# Fitting a minibinder to a Haloarcula dUTPase

The target is deoxyuridine 5'-triphosphate nucleotidohydrolase (dUTPase) from Haloarcula, an enzyme that breaks down dUTP. The site is a stretch of beta strands bordered by loops and a short helical segment, and the starting binder is a helical protein of 68 residues.

Target sequence: MFKSGQFVADALGDLAESQVQPNGVDLTLGAVYEQVEPGRIERDGKTVGDRQEIEPNDGMYHLDRGGYIVEYADRVVIPEGHVGFLLPRSSLLRNSCMLDTAVWDAGYEGRGEGLLEVHHPIELEAGARVAQLVLADAAHEGTYEGSYQGENLQ

Starting binder: DSKELIKKVLEAAKDHDALEGFFLMMKMNSEQQFEAIEVLEKNGISEVVVKQFSKLAYQIEVMRKKNQ

Folding the sequences together gives this model.
């Protein structure tokens, strides 16, 4: 079952009222990064390539076609017994951008990151609302070790 | 019914409404989600929107497998 936007807002705390939506909360853009070194994946190890923040011009990121790491400005909390999903706001999709994020597990706390795929140049202002976080009850039926939190005990 | 849900997913995709598409696909099994994505491809939905919806369907399956 999906939670109300007020439930999500209460879990995170410190959100502006304009961020609260009927079914979730809007997250704002904190920073945009690009990787500047190759990563490496081996049979017995891995490293992530170094990244560097793109410097905004008067608070505006000008992004050409490419893959970017976005960091949200808001602190996200996924309460026990829940999972989080992050959906792009329609303005990103209408401008040929998409978000690729993982399922956010119960117990997570921090500023989240996601892959922003830019398929046509776009301008994004720091602090703009770019995505909506929704929370669902975690269903834990069917597996012996199926979840981080078990049957809503997270 | 399955056909009604797929029509609603198509309308959400036309509206660039990933949240609505996500809620609709949460009501579908993986076979229905695959069928919905095929319908999007056949109805002129842009590659970016189709890709976004496909990723959402995948994330739903990831969540369901963790909960099995």
């Amino acid at each position: 079952m999906f939670k109300s936007g007020q439930f999500v807002a209460d879990a995170l705390g410190d959100l502006a009222e304009s961020q609260v939506q009927p079914n979730g909360v809007d997250l704002t853009l904190g920073a945009v990064y690009e990787q500047v070194e190759p990563g490496r994946i081996e049979r017995d190890g891995k490293t992530v390539g170094d990244r560097q923040e793109i410097e905004p011009n008067d608070g505006m990121y000008h992004l050409d076609r490419g893959g970017y790491i976005v960091e949200y400005a808001d602190r996200v909390v996924i309460p026990e017994g829940h999972v989080g999903f992050l959906l792009p706001r329609s303005s990103l999709l209408r401008n040929s951008c998409m978000l690729d994020t993982a399922v956010w597990d119960a117990g997570y706390e921090g500023r989240g990151e996601g892959l922003l795929e830019v398929h046509h140049p776009i301008e994004l202002e720091a602090g703009a609302r770019v995505a909506q976080l929704v929370l669902a009850d975690a269903a834990h039926e069917g597996t012996y070790e199926g979840s981080y939190q078990g049957e809503n005990l997270q | 019914d399955s056909k009604e849900l797929i029509k609603k997913v198509l309308e959400a995709a036309k509206d660039h409404d990933a949240l609505e598409g996500f809620f609709l696909m949460m009501k579908m099994n993986s076979e229905q989600q695959f069928e919905a994505i095929e319908v999007l491809e056949k109805n002129g939905i842009s590659e970016v929107v189709v890709k976004q919806f496909s990723k959402l369907a995948y994330q739903i399956e990831v969540m369901r497998k963790k909960n099995q």

The binder's helices 2 and 4 lie against the strands around target F85, L87 and M98, while the loop after helix 1 meets target L93 and R94. Each design adds mutations to the best design so far and is compared with it. All structures here are computed, and every effect is scored at the modelled interface rather than measured.

## The middle of helix 4 and the nearby loop

We begin with K55L and Q59N. Binder K55 forms a salt bridge with target D100 and touches M98, while binder Q59 rests on target F85, A102 and V103 and hydrogen bonds to the backbone of T101 and V103.

The pair gives a predicted gain and is kept. L55 trades the salt bridge for contact with target T101. N59 loses the bond to V103 but now bonds to both T101's backbone and its side chain. The shorter amide may suit this loop, though either mutation could be responsible.

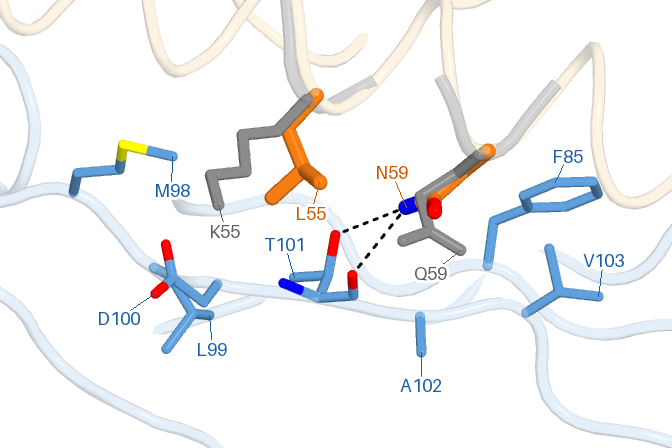
Q59N and K55L near target F85, M98 and D100 to V103, with old side chains gray, new ones orange and target residues blue. Each close-up shows one of several predicted models, with close polar atoms joined by dashes; the discussion ignores those that don't recur across predictions.

Next, H16Y is paired with the reversion L55K. Binder H16 lies against target L93 and R94, hydrogen bonding to the latter, and L55 touches target M98, D100 and T101.

Predicted affinity increases, so both are carried forward. Y16 keeps the packing without the hydrogen bond, and K55 recovers its salt bridge and bonds to the backbone of target T101. A larger ring and a restored charge pair are both plausible contributors.

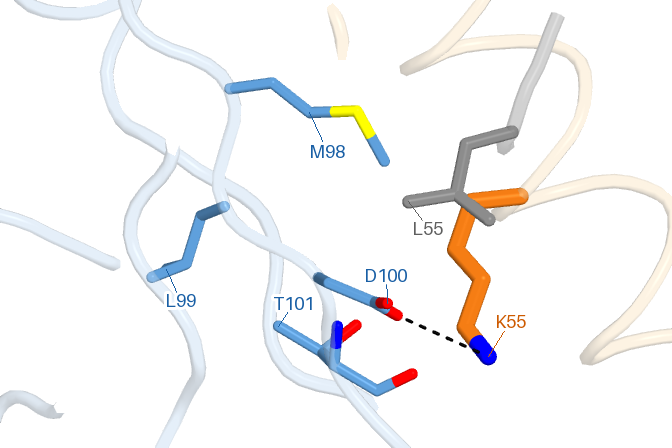
L55K beside target M98, L99, D100 and T101.

## Across the central strands

L19F and L56A change two binder leucines that both touch target L87. This design ranks lower. F19 reaches further, to target P88 and Q132, but A56 has no steady contact. The added ring may not make up for the bulk lost at 56.

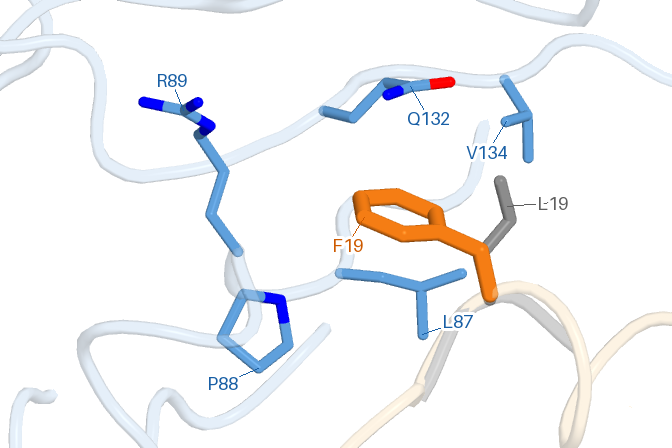
L19F near target L87, P88, Q132 and V134.

F22L and M63F approach target F85 from different helices. Binder F22 also touches target F2 and L87, and M63 also touches target V83 and E141.

The result is predicted to bind more tightly and becomes the best design so far. L22 keeps the same partners, F63 exchanges E141 for A136, and binder M26 now reaches target F85 too. Moving a ring from one helix to the other may cover this hydrophobic patch more snugly.

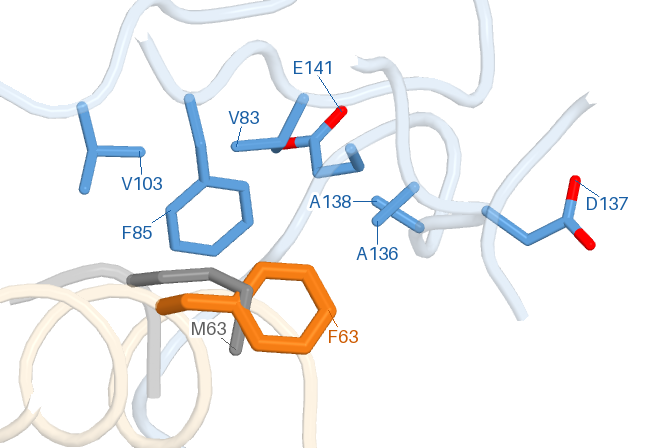
M63F among target V83, F85, A136 and E141.

L22V shortens the residue against target F2, F85 and L87, while N67D puts a charge where the binder touches target A138. The design comes out behind in the prediction, even though V22 retains its partners and D67 makes backbone hydrogen bonds with target A139 and H140. Valine may fill the space less well, and it is less comfortable in a helix than leucine.

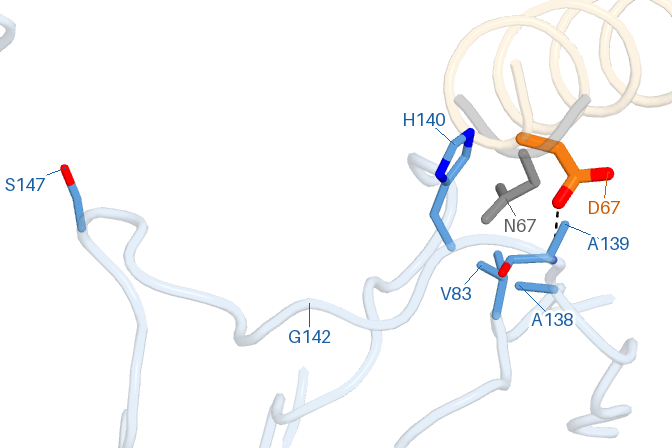
N67D beside target A138, A139 and H140.

## Around the target's short helix

The reversion Y16H comes with A18L. Binder Y16 currently covers target S90, L93 and R94, and A18 sits against target P88.

The predicted loss is large. H16 no longer reaches S90, L18 adds target L87, and binder Q52 loses its contact with target M98. Leucine may crowd a spot suited to alanine, shifting the binder, or the tyrosine may simply be missed.

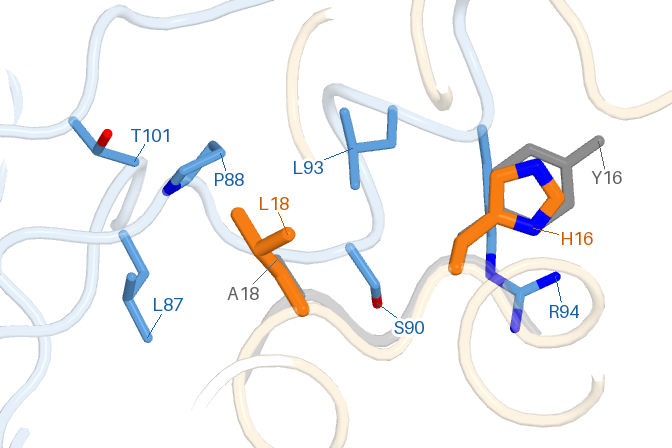
Y16H and A18L near target L87, P88, S90, L93 and R94.

## The F85 patch and the binder's C-terminal end

L22I and F63D alter the leucine on target F2, F85 and L87 and the ring on target V83, F85 and A136. Predicted affinity decreases sharply. I22 loses F2, and D63 loses A136. A carboxylate against valine and phenylalanine probably sheds water without finding a polar partner, while isoleucine, like valine, branches close to the backbone and may fit poorly at 22.

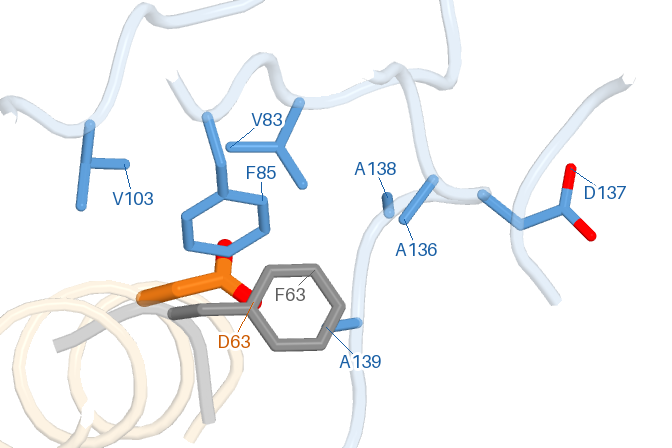
F63D near target V83, F85 and A136.

M26I is tried with I60W. Binder M26 touches target F2 and F85, whereas I60 only grazes F85. This combination ranks lower. W60 reaches both target rings, but I26 loses F85 and binder F63 shifts from target A136 to A138. The tryptophan may be displacing neighbours that already fit.

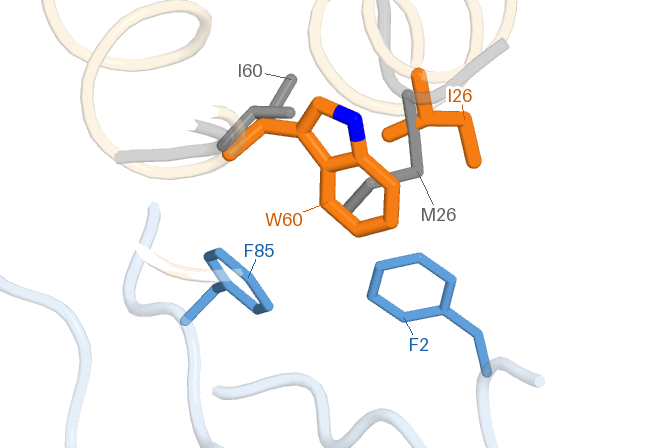
M26I and I60W beside target F2 and F85.

I60Q and Q68L involve little direct contact: binder I60 brushes target F85, and Q68 has no steady partner. The design falls far behind in the prediction. Neither new residue holds a contact, and binder N59 loses its hydrogen bond to the backbone of target T101. Isoleucine may help position helix 4, although the contacts hardly explain so large a drop.

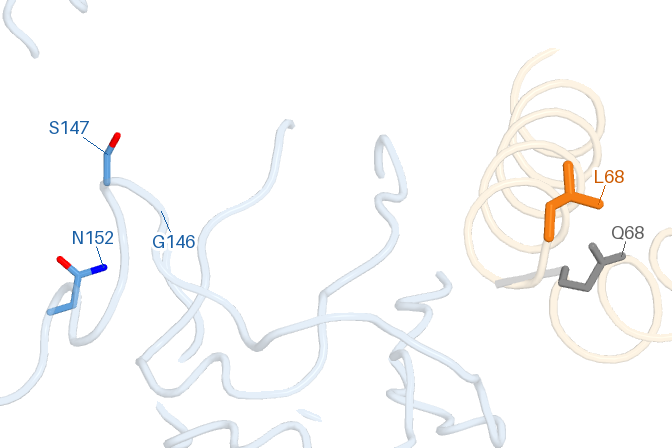
Q68L with target G146, S147 and N152.

I60N changes that same lightly touching residue, this time alongside K65L, at a position with no steady target contact. The pair is predicted to bind more weakly. N60 still grazes target F85 and L65 finds no partner, so the interface offers no clear explanation.

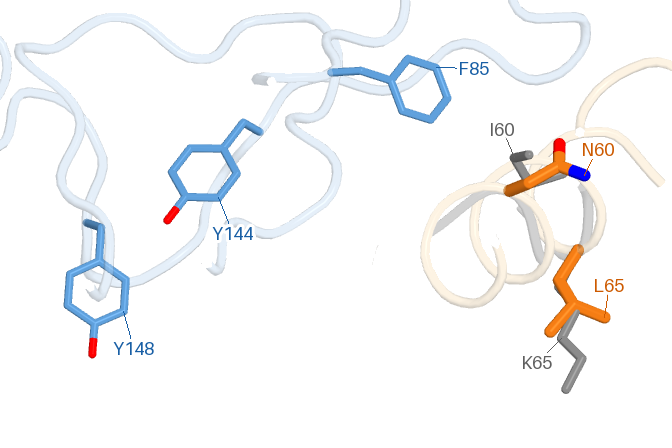
I60N and K65L with target F85, Y144 and Y148.

## Along helix 4

S46P changes a loop residue with no steady target contact, and L56I changes one that by now only skims target L87. Together they come out ahead in the prediction, and both stay. I56 packs against L87, while P46 remains out of contact. Isoleucine may fill the gap better, and proline may stiffen the approach to helix 4.

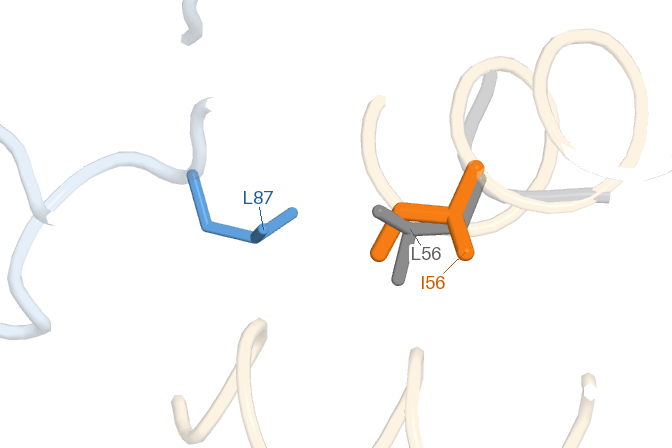
L56I next to target L87.

K55Y replaces the lysine paired with target D100, and F63W enlarges the ring on target V83, F85 and A136. The outcome is a predicted loss. Y55 touches D100 and T101 without a salt bridge, and W63 swaps A136 for A139. Since leucine at 55 also lacked the bridge in a design that improved, an oversized ring at either position is a reasonable suspect.

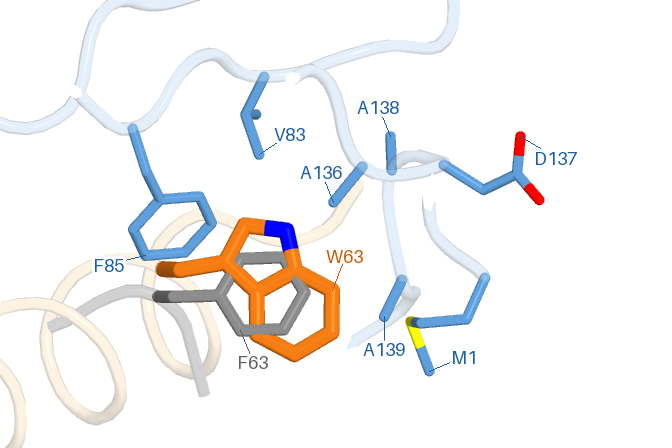
F63W among target V83, F85, A136 and A139.

Next come V48I and N59L. Binder V48 nestles against target S96, C97, M98 and H119, and N59 touches target F85 and V103 while bonding to the backbone of T101.

Predicted affinity decreases. I48 keeps the same partners, but L59 cannot make the hydrogen bond, and binder K55 loses its salt bridge with target D100. Extra nonpolar contacts nearby apparently fail to replace those polar links.

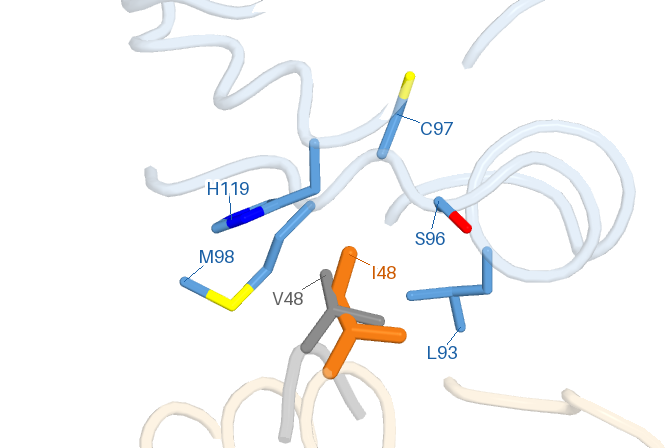
V48I beside target S96, C97, M98 and H119.

P46S undoes the proline, which has no steady target contact, and K51Y replaces a lysine that lies on target M98 and pairs with E117. The design ranks lower. S46 makes no contact either, and Y51 keeps M98 but loses the salt bridge. Both the missing charge and a looser loop could contribute.

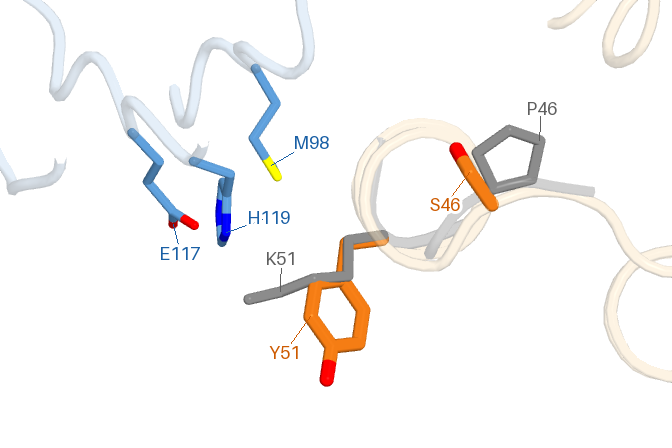
K51Y and P46S with target M98, E117 and H119.

## Helix 2 and the target's N-terminal loops

F23Y adds a hydroxyl to the binder ring touching target F2 and N23, while K51T shortens the lysine on target M98 and E117. This design is predicted to bind more weakly. Y23 keeps its partners, but T51 loses the salt bridge and binder L19 slips off target L87. Tyrosine and threonine at 51 share the missing charge, which suggests that it matters.

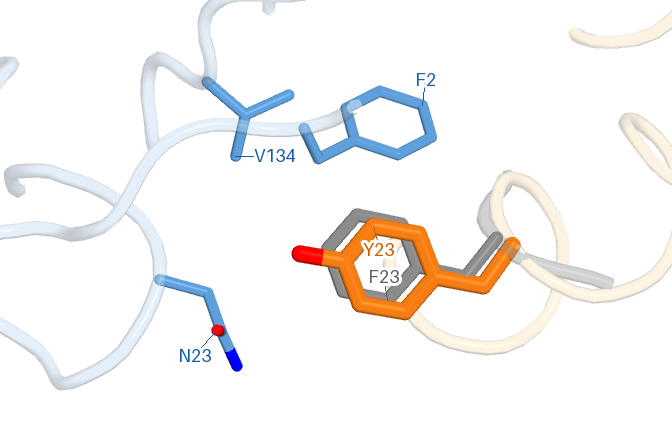
F23Y near target F2, N23 and V134.

F23Q removes the ring from target F2 and N23, and V49E charges a binder residue that just brushes target L93. The prediction shows a loss. Q23 retains only F2, and E49 now lies against L93. Both mutations put polar groups beside hydrophobic side chains, which probably costs more than it returns.

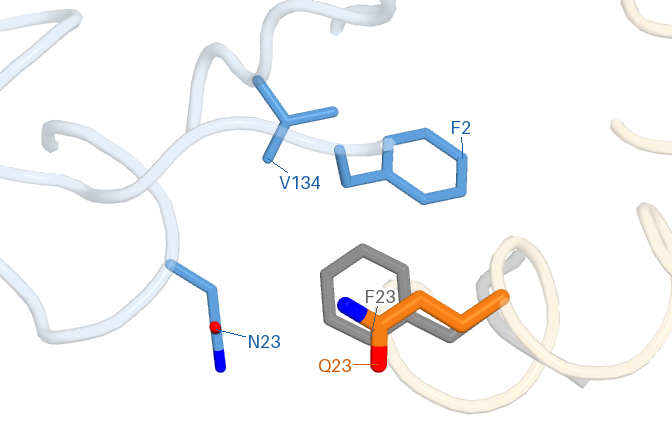
F23Q with target F2, N23 and V134.

F23M offers a flexible, nonpolar replacement for the ring on target F2 and N23. It comes with N67Q, where the asparagine touches target A138 and bonds to the backbone of A139.

Predicted affinity is essentially unchanged, and the best design so far stays in place. M23 keeps only F2, while Q67 preserves the bond and also rests on A139. Binder L19 loses target L87 and F63 loses A136, so gains and losses may cancel.

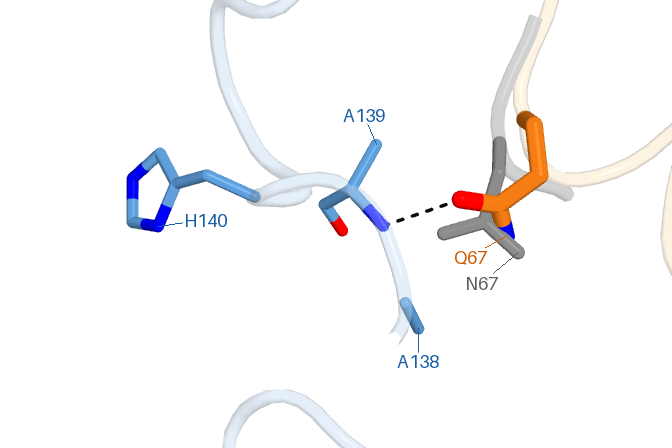
N67Q beside target A138, A139 and H140.

## What this target wants

The best design overall carries H16Y, F22L, S46P, L56I, Q59N and M63F. It ranks far higher than the start, and its interface is predicted with confidence.

Final binder: DSKELIKKVLEAAKDYDALEGLFLMMKMNSEQQFEAIEVLEKNGIPEVVVKQFSKIAYNIEVFRKKNQ

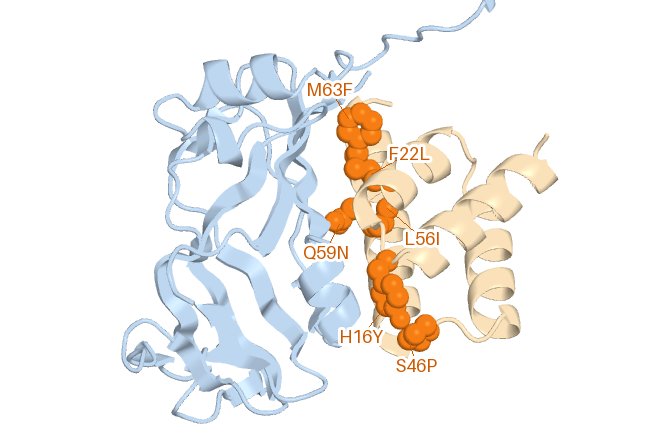
The final complex, with the target pale blue, the binder pale orange and side chains that differ from the start as orange spheres.

Mutations always came in pairs, so individual preferences are inferences. The predictions favor well-fitted nonpolar side chains over target F2, V83, F85 and L87: leucine at binder position 22, methionine at 26, isoleucine at 56 and phenylalanine at 63, with phenylalanine or perhaps methionine at 23. Beside the target's short helix, they favor tyrosine at binder position 16 and alanine at 18. Valine at 48 covers target S96 to M98, while proline at 46 and isoleucine at 60 may help indirectly.

Around this core, the predictions favor polar partners: lysine at binder position 51 for target E117, asparagine at 59 for the T101 backbone, and an amide at 67 for the A139 backbone. Lysine at 55 pairs with target D100, though that bridge seems less essential.

They disfavor charge against the hydrophobic patch, beta-branched residues at binder position 22, tryptophan at 60 or 63, and giving up the polar links at 51 and 59. A side chain that reaches more of the target does not reliably raise predicted affinity, so check what its neighbours lose to make room for it.